# A nanobody against the RNA-binding domain of ribosomal protein uS4

## The starting design and how it sat

We began with a nanobody that laid part of its CDR3 loop alongside a strand of its target, the S4 RNA-binding domain of small ribosomal subunit protein uS4 from Cutibacterium acnes. Every structure and binding effect here came from computation, with nothing measured at the bench.

The target sequence: SRLDNVVYRAGLAATRRQARQMVSHGHFLVNGKKVNIPSYRVSTHDIIDVREKSKDLPPIVIARETF

The starting nanobody: QVQLVETGGGLVQPGGSLRLSCTASGFTFSNYGMNWVRQAPGKGLEWLSGISGSSGRTYYADSVKGRFTISRDNAKNTLYLQMNSLQPDDTAVYFCAKNLYIDGYGGGGIIILDYWGQGTQVTVSS

The predicted pose of the binder on its target:
Amino acid sequence: SRLDNVVYRAGLAATRRQARQMVSHGHFLVNGKKVNIPSYRVSTHDIIDVREKSKDLPPIVIARETF
Amino acid sequence: QVQLVETGGGLVQPGGSLRLSCTASGFTFSNYGMNWVRQAPGKGLEWLSGISGSSGRTYYADSVKGRFTISRDNAKNTLYLQMNSLQPDDTAVYFCAKNLYIDGYGGGGIIILDYWGQGTQVTVSS
Repeated sequence: SRLDNVVYRAGLAATRRQARQMVSHGHFLVNGKKVNIPSYRVSTHDIIDVREKSKDLPPIVIARETF
Repeated sequence: QVQLVETGGGLVQPGGSLRLSCTASGFTFSNYGMNWVRQAPGKGLEWLSGISGSSGRTYYADSVKGRFTISRDNAKNTLYLQMNSLQPDDTAVYFCAKNLYIDGYGGGGIIILDYWGQGTQVTVSS
């Protein structure tokens, strides 16, 4: 699955466009490394992490409390 | 404010056992899935095991299934990893990590984390 789709389906972004923008802006790590390519393919047991400076972004905060 | 602190690492002989602990603070521990992840020298991150917050359901990577057991004590805000039958290739820094989601694992096998501990070293050597 694409990283931007994972971000959207996980509820970390309200729209697919927002998910793509968040990935492009480098807010996520995959297996400990920043990945800013929305089309990056994510595999089973890959670890997706939010960069420290991005943890207070409103979509991320909402996801923690809702989803 | 969120803190995860791992303890219990050390040196063990092959075939030995070790129990890791992770003490959590700064969030409602019982609401969130928790995970163990390791990083061997010169290698990438490897997810090992997870446990949901609500149901206590456990999940394991094939590489550790049958040898490692994850558990939690929500009253003590503590996550555990019992490691048996340790071999030299289990040598790594072991991290405790918190799920982003309130209720744990949402299918698809993709692990989404937001906070990590500092890690504890486990060395398995003759």

Residues are numbered sequentially along each chain, without an antibody numbering scheme.

The two chains met backbone to backbone: binder G109 hydrogen-bonded to target H45, binder I111 to target D46 and I48, and binder L113 to target I48. On one face of this pairing, binder I110 nestled among target V6, V42 and I48, with binder I112 also against I48. On the other, binder I111 and L113 joined framework residues V37, W47 and W116 around target I47.

Earlier in CDR3, binder L100 leaned on target L12 and R64, while binder Y101 and I102 reached the target's terminal F67. Binder D114 formed a salt bridge with target R64.

Each variant was made from the best design so far, which we'll call the parent, and was compared with it.

## CDR3 beside the target's tail and strand

The first variant, I102Y, was expected to make little difference to binding. Isoleucine had made a backbone hydrogen bond with target F67, and tyrosine rested against that residue instead. New hydrogen bonds reached target G11, T44 and H45, while binder I111 lost contact with target I47. The exchange apparently came out even, and we kept the parent.

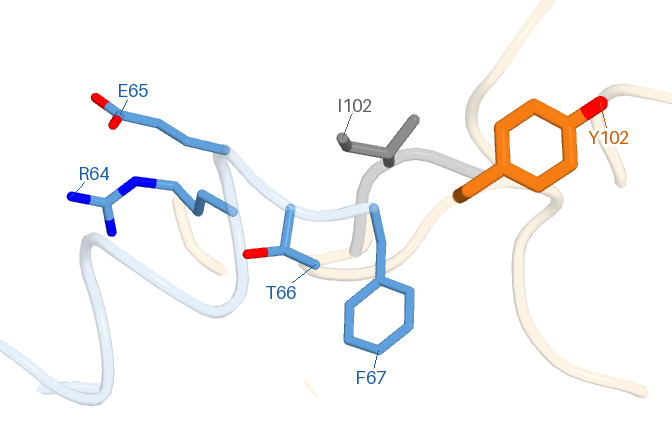
I102Y beside target R64, E65, T66 and F67, with the old side chain in gray, the new one in orange and target residues in blue. In every panel, a dashed line is a polar contact in that particular model; the discussion ignores those that don't recur across predictions.

Next came G109L, which was expected to hurt slightly. The glycine had bonded to the backbone of target H45, but with leucine the nanobody could not be placed reliably. Glycine permits backbone shapes that other residues resist, which may have mattered here.

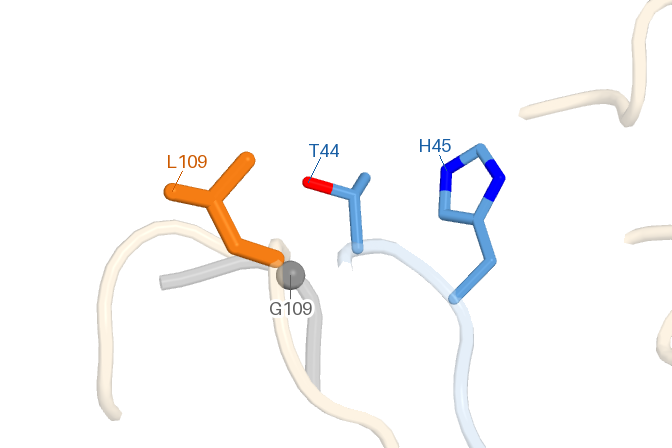
G109L with target T44 and H45.

I111M was predicted to hurt. Isoleucine had touched target H45 and I47 while its backbone paired with target D46 and I48; the methionine variant had no dependable pose. Both side chains are hydrophobic, so that property alone seemed insufficient at this position.

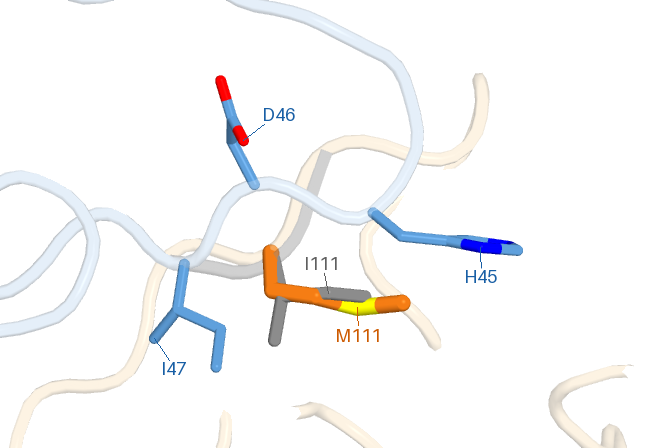
I111M with target H45, D46 and I47.

For Y101V/I111Y/D114Y, the expectation was that binding would suffer. In the parent, Y101 had engaged target A10 and F67, I111 had lain along the strand, and D114 had paired with target R64. The new arrangement was too uncertain to read, and we could not divide the blame among the edits.

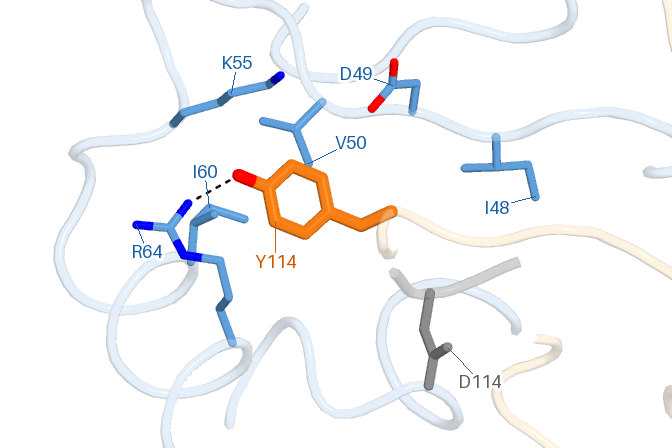
D114Y with target I48, D49, V50, K55, I60 and R64, the old binder overlaid on the new pose.

Y101G/I102E/Y105S was expected to help, and it became the parent. Position 101 gave up its hold on target A10 and only grazed target F67. Position 102 lost its backbone bond to F67, and position 105 had no lasting contact before or after. Elsewhere, binder L100 now reached F67, and binder Y115 hydrogen-bonded to target R64. Perhaps removing bulk let the loop settle differently, but the contacts did not show which edit was responsible.

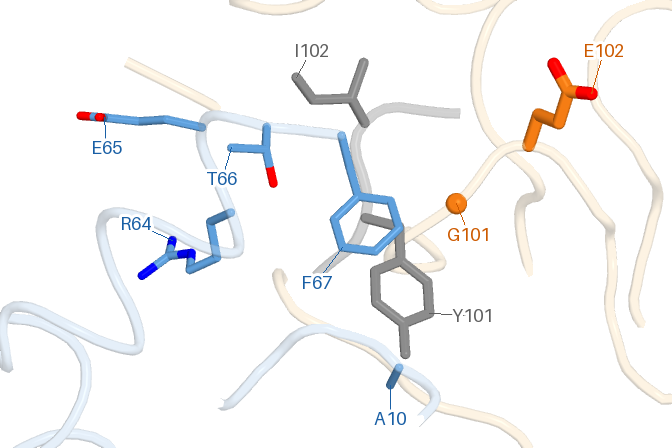
Y101G and I102E with target A10, R64, E65, T66 and F67.

On that new parent, E102Y was predicted neither to help nor to hurt. Where glutamate had no regular partner, tyrosine lay against target F67 and bonded to its backbone. Hydrogen bonds also appeared to the backbones of target V50 and R64. However, those to target H45 and D46 disappeared, binder L100 left F67, and binder K98 approached the similarly positive R64. Gains and losses seemed to cancel, and the edit was set aside.

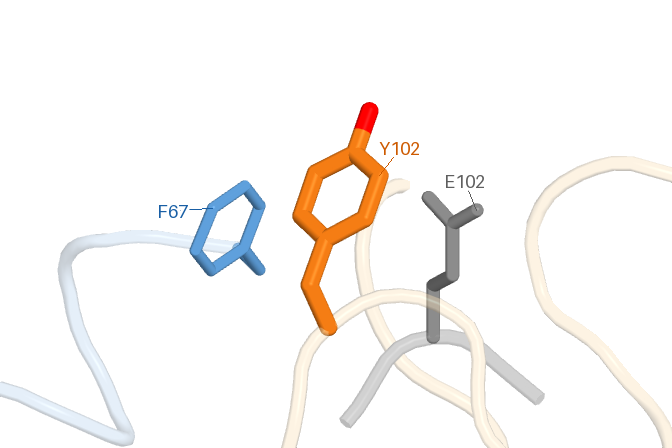
E102Y with target F67, the old binder overlaid on the new pose.

G101S/G108K left expected binding about where it was. Serine lost glycine's faint touch on target F67, and lysine merely brushed target T44, as glycine had. Other contacts shuffled, with binder Y115 switching its hydrogen bond from target R64 to E65, but the parent stayed.

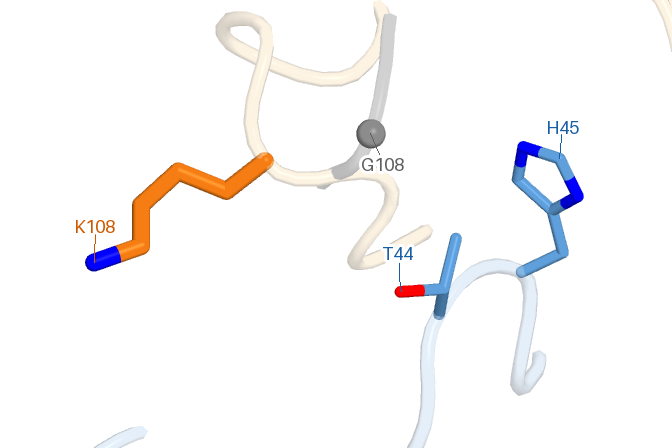
G108K with target T44 and H45.

## The hydrophobic side chains of CDR3

I110V/I111W/D114K was expected to hurt badly. Binder I110 had sat among target V6, V42 and I48, and binder I111 against target H45 and I47; afterwards, no trustworthy pose emerged. The edits shortened one hydrophobic side chain, greatly enlarged its neighbor and put a positive charge where aspartate had lightly touched target K55 and R64. Any of these could have contributed.

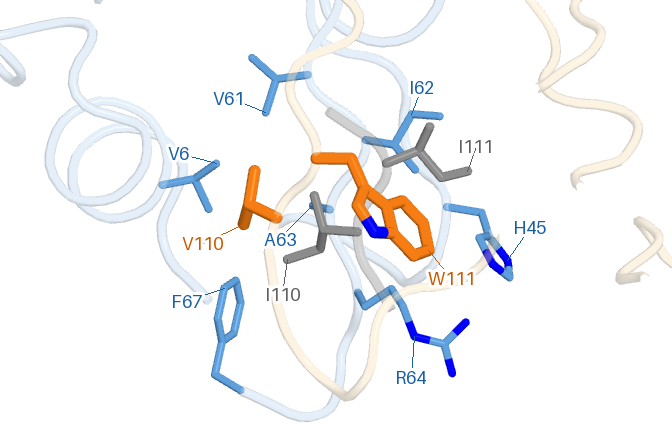
I110V and I111W with target V6, H45, V61, I62, A63, R64 and F67, the old binder overlaid on the new pose.

The single edit L100D was predicted to hurt. Leucine had rested against target L12, R64 and F67, whereas aspartate met target V50 and formed a salt bridge with target K53. Binder I112 moved from target I48 to V50, and new framework contacts appeared, suggesting that the whole nanobody had shifted. The salt bridge apparently could not repay the loss of a hydrophobic anchor.

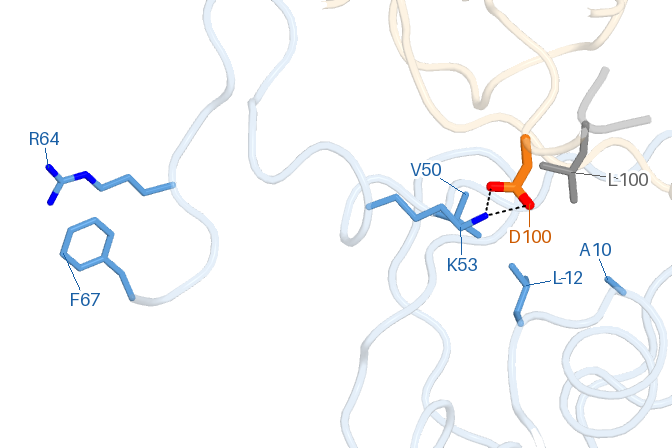
L100D with target A10, L12, V50, K53, R64 and F67.

With I111K/L113N, the expected harm was large. Both original side chains had covered target I47, and their backbones had paired with target I48. The variant gave no reliable placement. A plausible reading was that charged and polar groups, which are costly to take out of water, suited this greasy surface poorly.

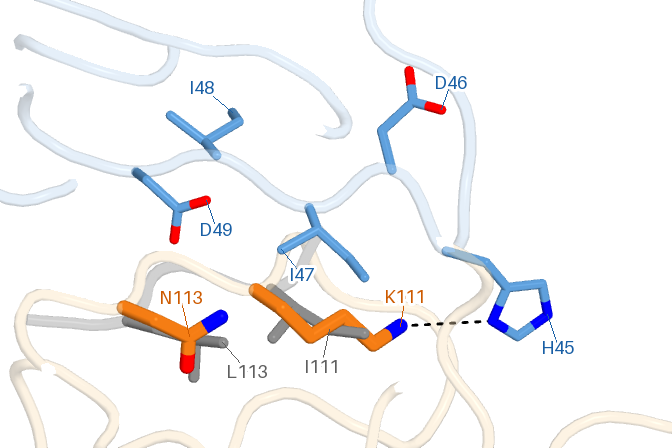
I111K and L113N with target H45, D46, I47, I48 and D49.

E102G/I111V was expected to hurt. Glycine only skimmed target F67, where glutamate had made no lasting contact. Valine preserved the backbone bonds to target D46 and I48 but lost isoleucine's contacts with target H45 and I47. Binder K98 also drew near target R64, and binder Y115 lost its bond to that arginine. The shorter side chain at 111 was a reasonable suspect, though this pair did not isolate it.

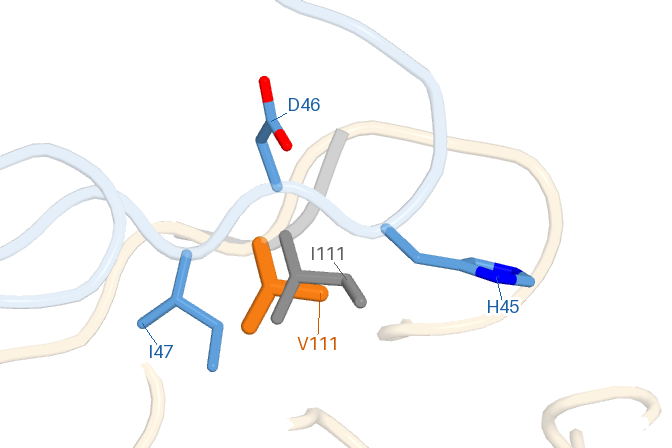
I111V with target H45, D46 and I47.

## The rim of the interface

In the binder's CDR1, N31D was expected to have essentially no effect. Neither asparagine nor aspartate held any persistent contact with the target. Binder D114 regained its salt bridge with target R64, without a clear overall benefit, and the edit was not kept.

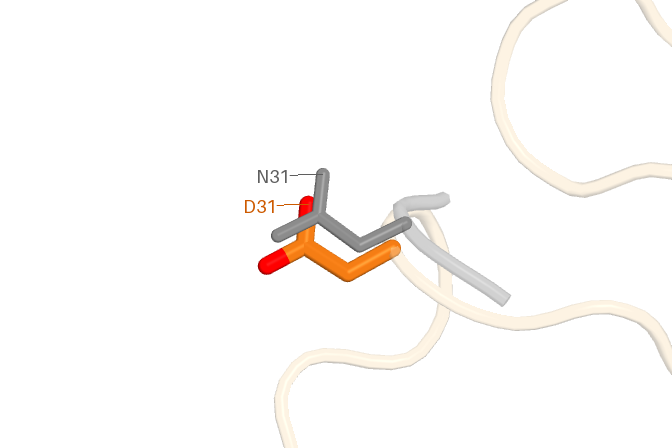
N31D on the binder, with no target residue near enough to be drawn.

Back in CDR3, G108T was predicted to help a little, and we carried it forward. Threonine, like glycine, only brushed target T44, so the contacts did not explain the gain. The parent now held Y101G/I102E/Y105S/G108T.

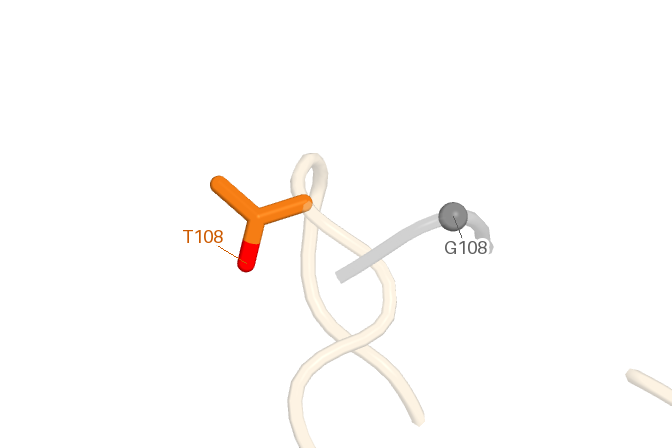
G108T, the old binder overlaid on the new pose, with no target residue near enough to be drawn.

## Along the target strand

I111V, this time alone, was expected to hurt. The backbone bonds to target D46 and I48 again survived, but the contact that isoleucine made with target H45 in this parent was gone. Binder Y115 gained a contact with target K55, which did not make up the difference. Valine is just one carbon smaller, so this result, together with the methionine variant, suggested that the site needed both isoleucine's reach and its branched shape.

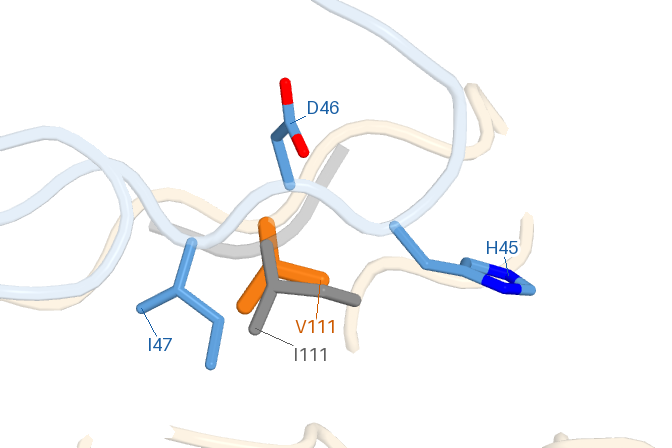
I111V beside target H45, D46 and I47.

The pair I111V/I112D was predicted to hurt severely. Binder I111 had touched target H45 and binder I112 had lain against target I48, but the variant could not be positioned with any certainty. Because valine alone had done less harm on the same parent, the aspartate probably added to the damage by bringing a charge to a hydrophobic contact.

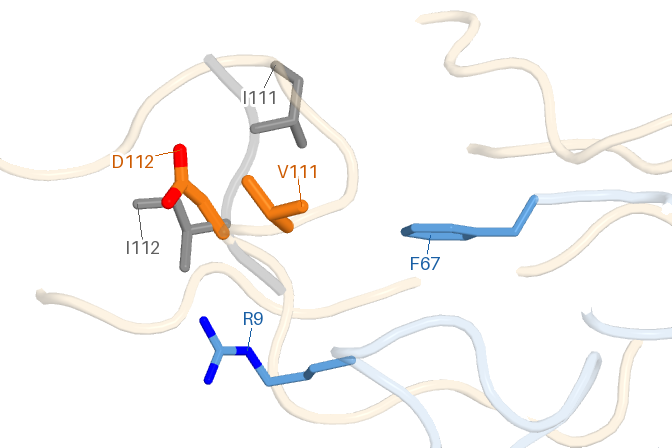
I111V and I112D with target R9 and F67, the old binder overlaid on the new pose.

On its own, L113N was expected to hurt a great deal. Leucine had covered target I47 and made backbone bonds with target I48 and V50. Asparagine retained only the pairing with I48, and neighboring binder I112 lost its contact with that residue. Since the two side chains are similar in size, polarity was the likely problem.

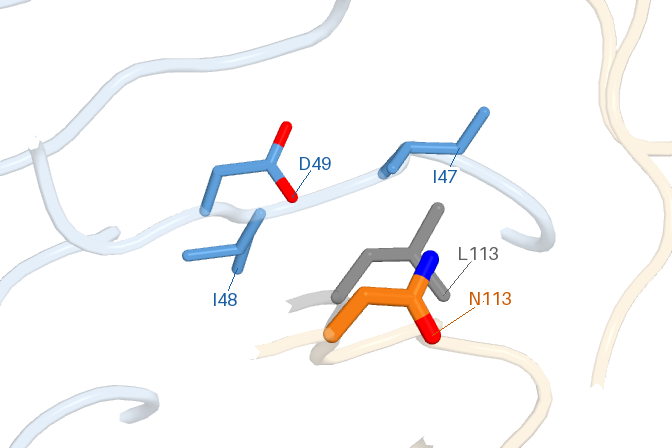
L113N with target I47, I48 and D49.

## The flanks of the paired strand and the target's tail

For G109K/Y115W, the prediction was a large loss of binding. Binder G109 had bonded to the backbone of target H45, while Y115 had no consistent contact in this parent. No credible pose remained to inspect. The result fitted a preference for glycine at 109, although tryptophan might have shared the blame.

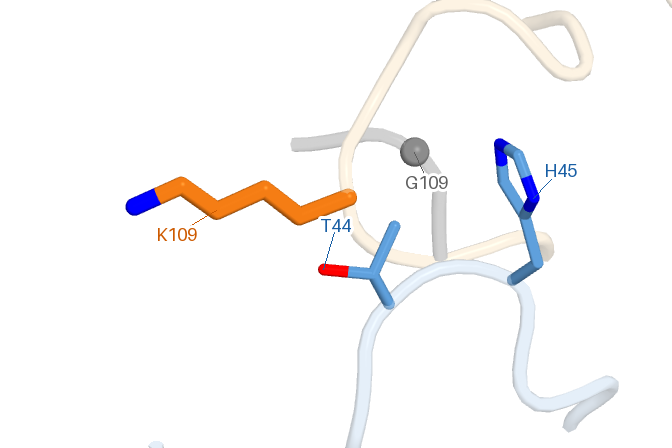
G109K with target T44 and H45.

G101V/E102Y was expected to help, and both edits were kept. Neither position had held on to the target in the parent. Now valine lightly touched target A10, L12 and A63, and tyrosine settled against target F67, although binder K98 came close to the like charge of target R64. Added hydrophobic contact plausibly outweighed that repulsion. E102Y alone had been neutral on an earlier parent, so we could not credit either edit separately.

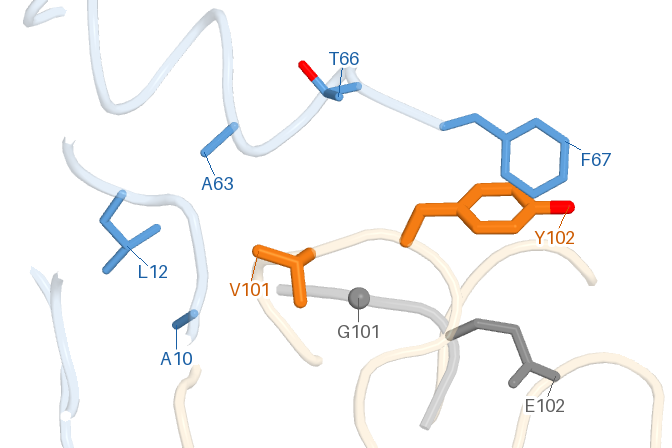
G101V and E102Y with target A10, L12, A63, T66 and F67, the old binder overlaid on the new pose.

## The whole interface

That variant was the best design overall. It differed from the start by Y101V/I102Y/Y105S/G108T and was predicted to bind far better, though its modelled interface carried only moderate confidence.

The final sequence: QVQLVETGGGLVQPGGSLRLSCTASGFTFSNYGMNWVRQAPGKGLEWLSGISGSSGRTYYADSVKGRFTISRDNAKNTLYLQMNSLQPDDTAVYFCAKNLVYDGSGGTGIIILDYWGQGTQVTVSS

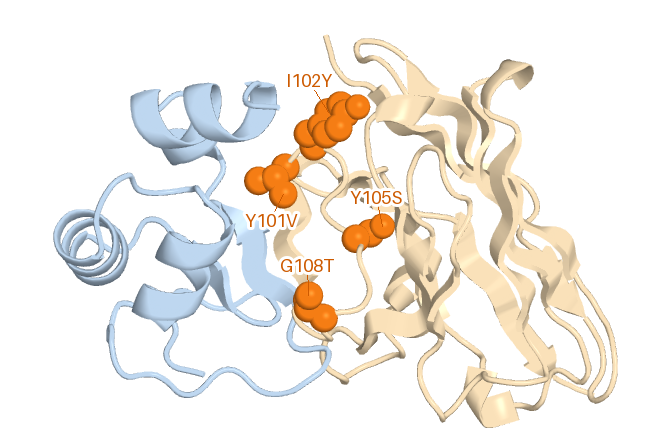
The whole final complex, with the target in pale blue, the binder in pale orange and the side chains that differ from the start as orange spheres.

So what did this target want from a binder? The predictions favored a CDR3 stretch paired backbone to backbone with target H45, D46 and I48, with hydrophobic side chains on both faces. The clearest preferences were for isoleucine at binder position 111, against target H45, and leucine at 113, over target I47. Binder I112 appeared to need its hydrophobic character too, and binder I110 sat against target V6 and V42, though it was never edited alone. Glycine was favored at 109, and leucine over aspartate at 100, beside target L12. The framework contacts around target I47 persisted but went untested.

The room for improvement lay in the loop between binder positions 101 and 108. There, the predictions favored valine at 101 together with tyrosine at 102 against target F67, in a design that also carried serine at 105 and threonine at 108. They argued against putting charged or polar side chains into the hydrophobic contacts, replacing G109 with something bulky, or changing the shape of I111, even by a single carbon.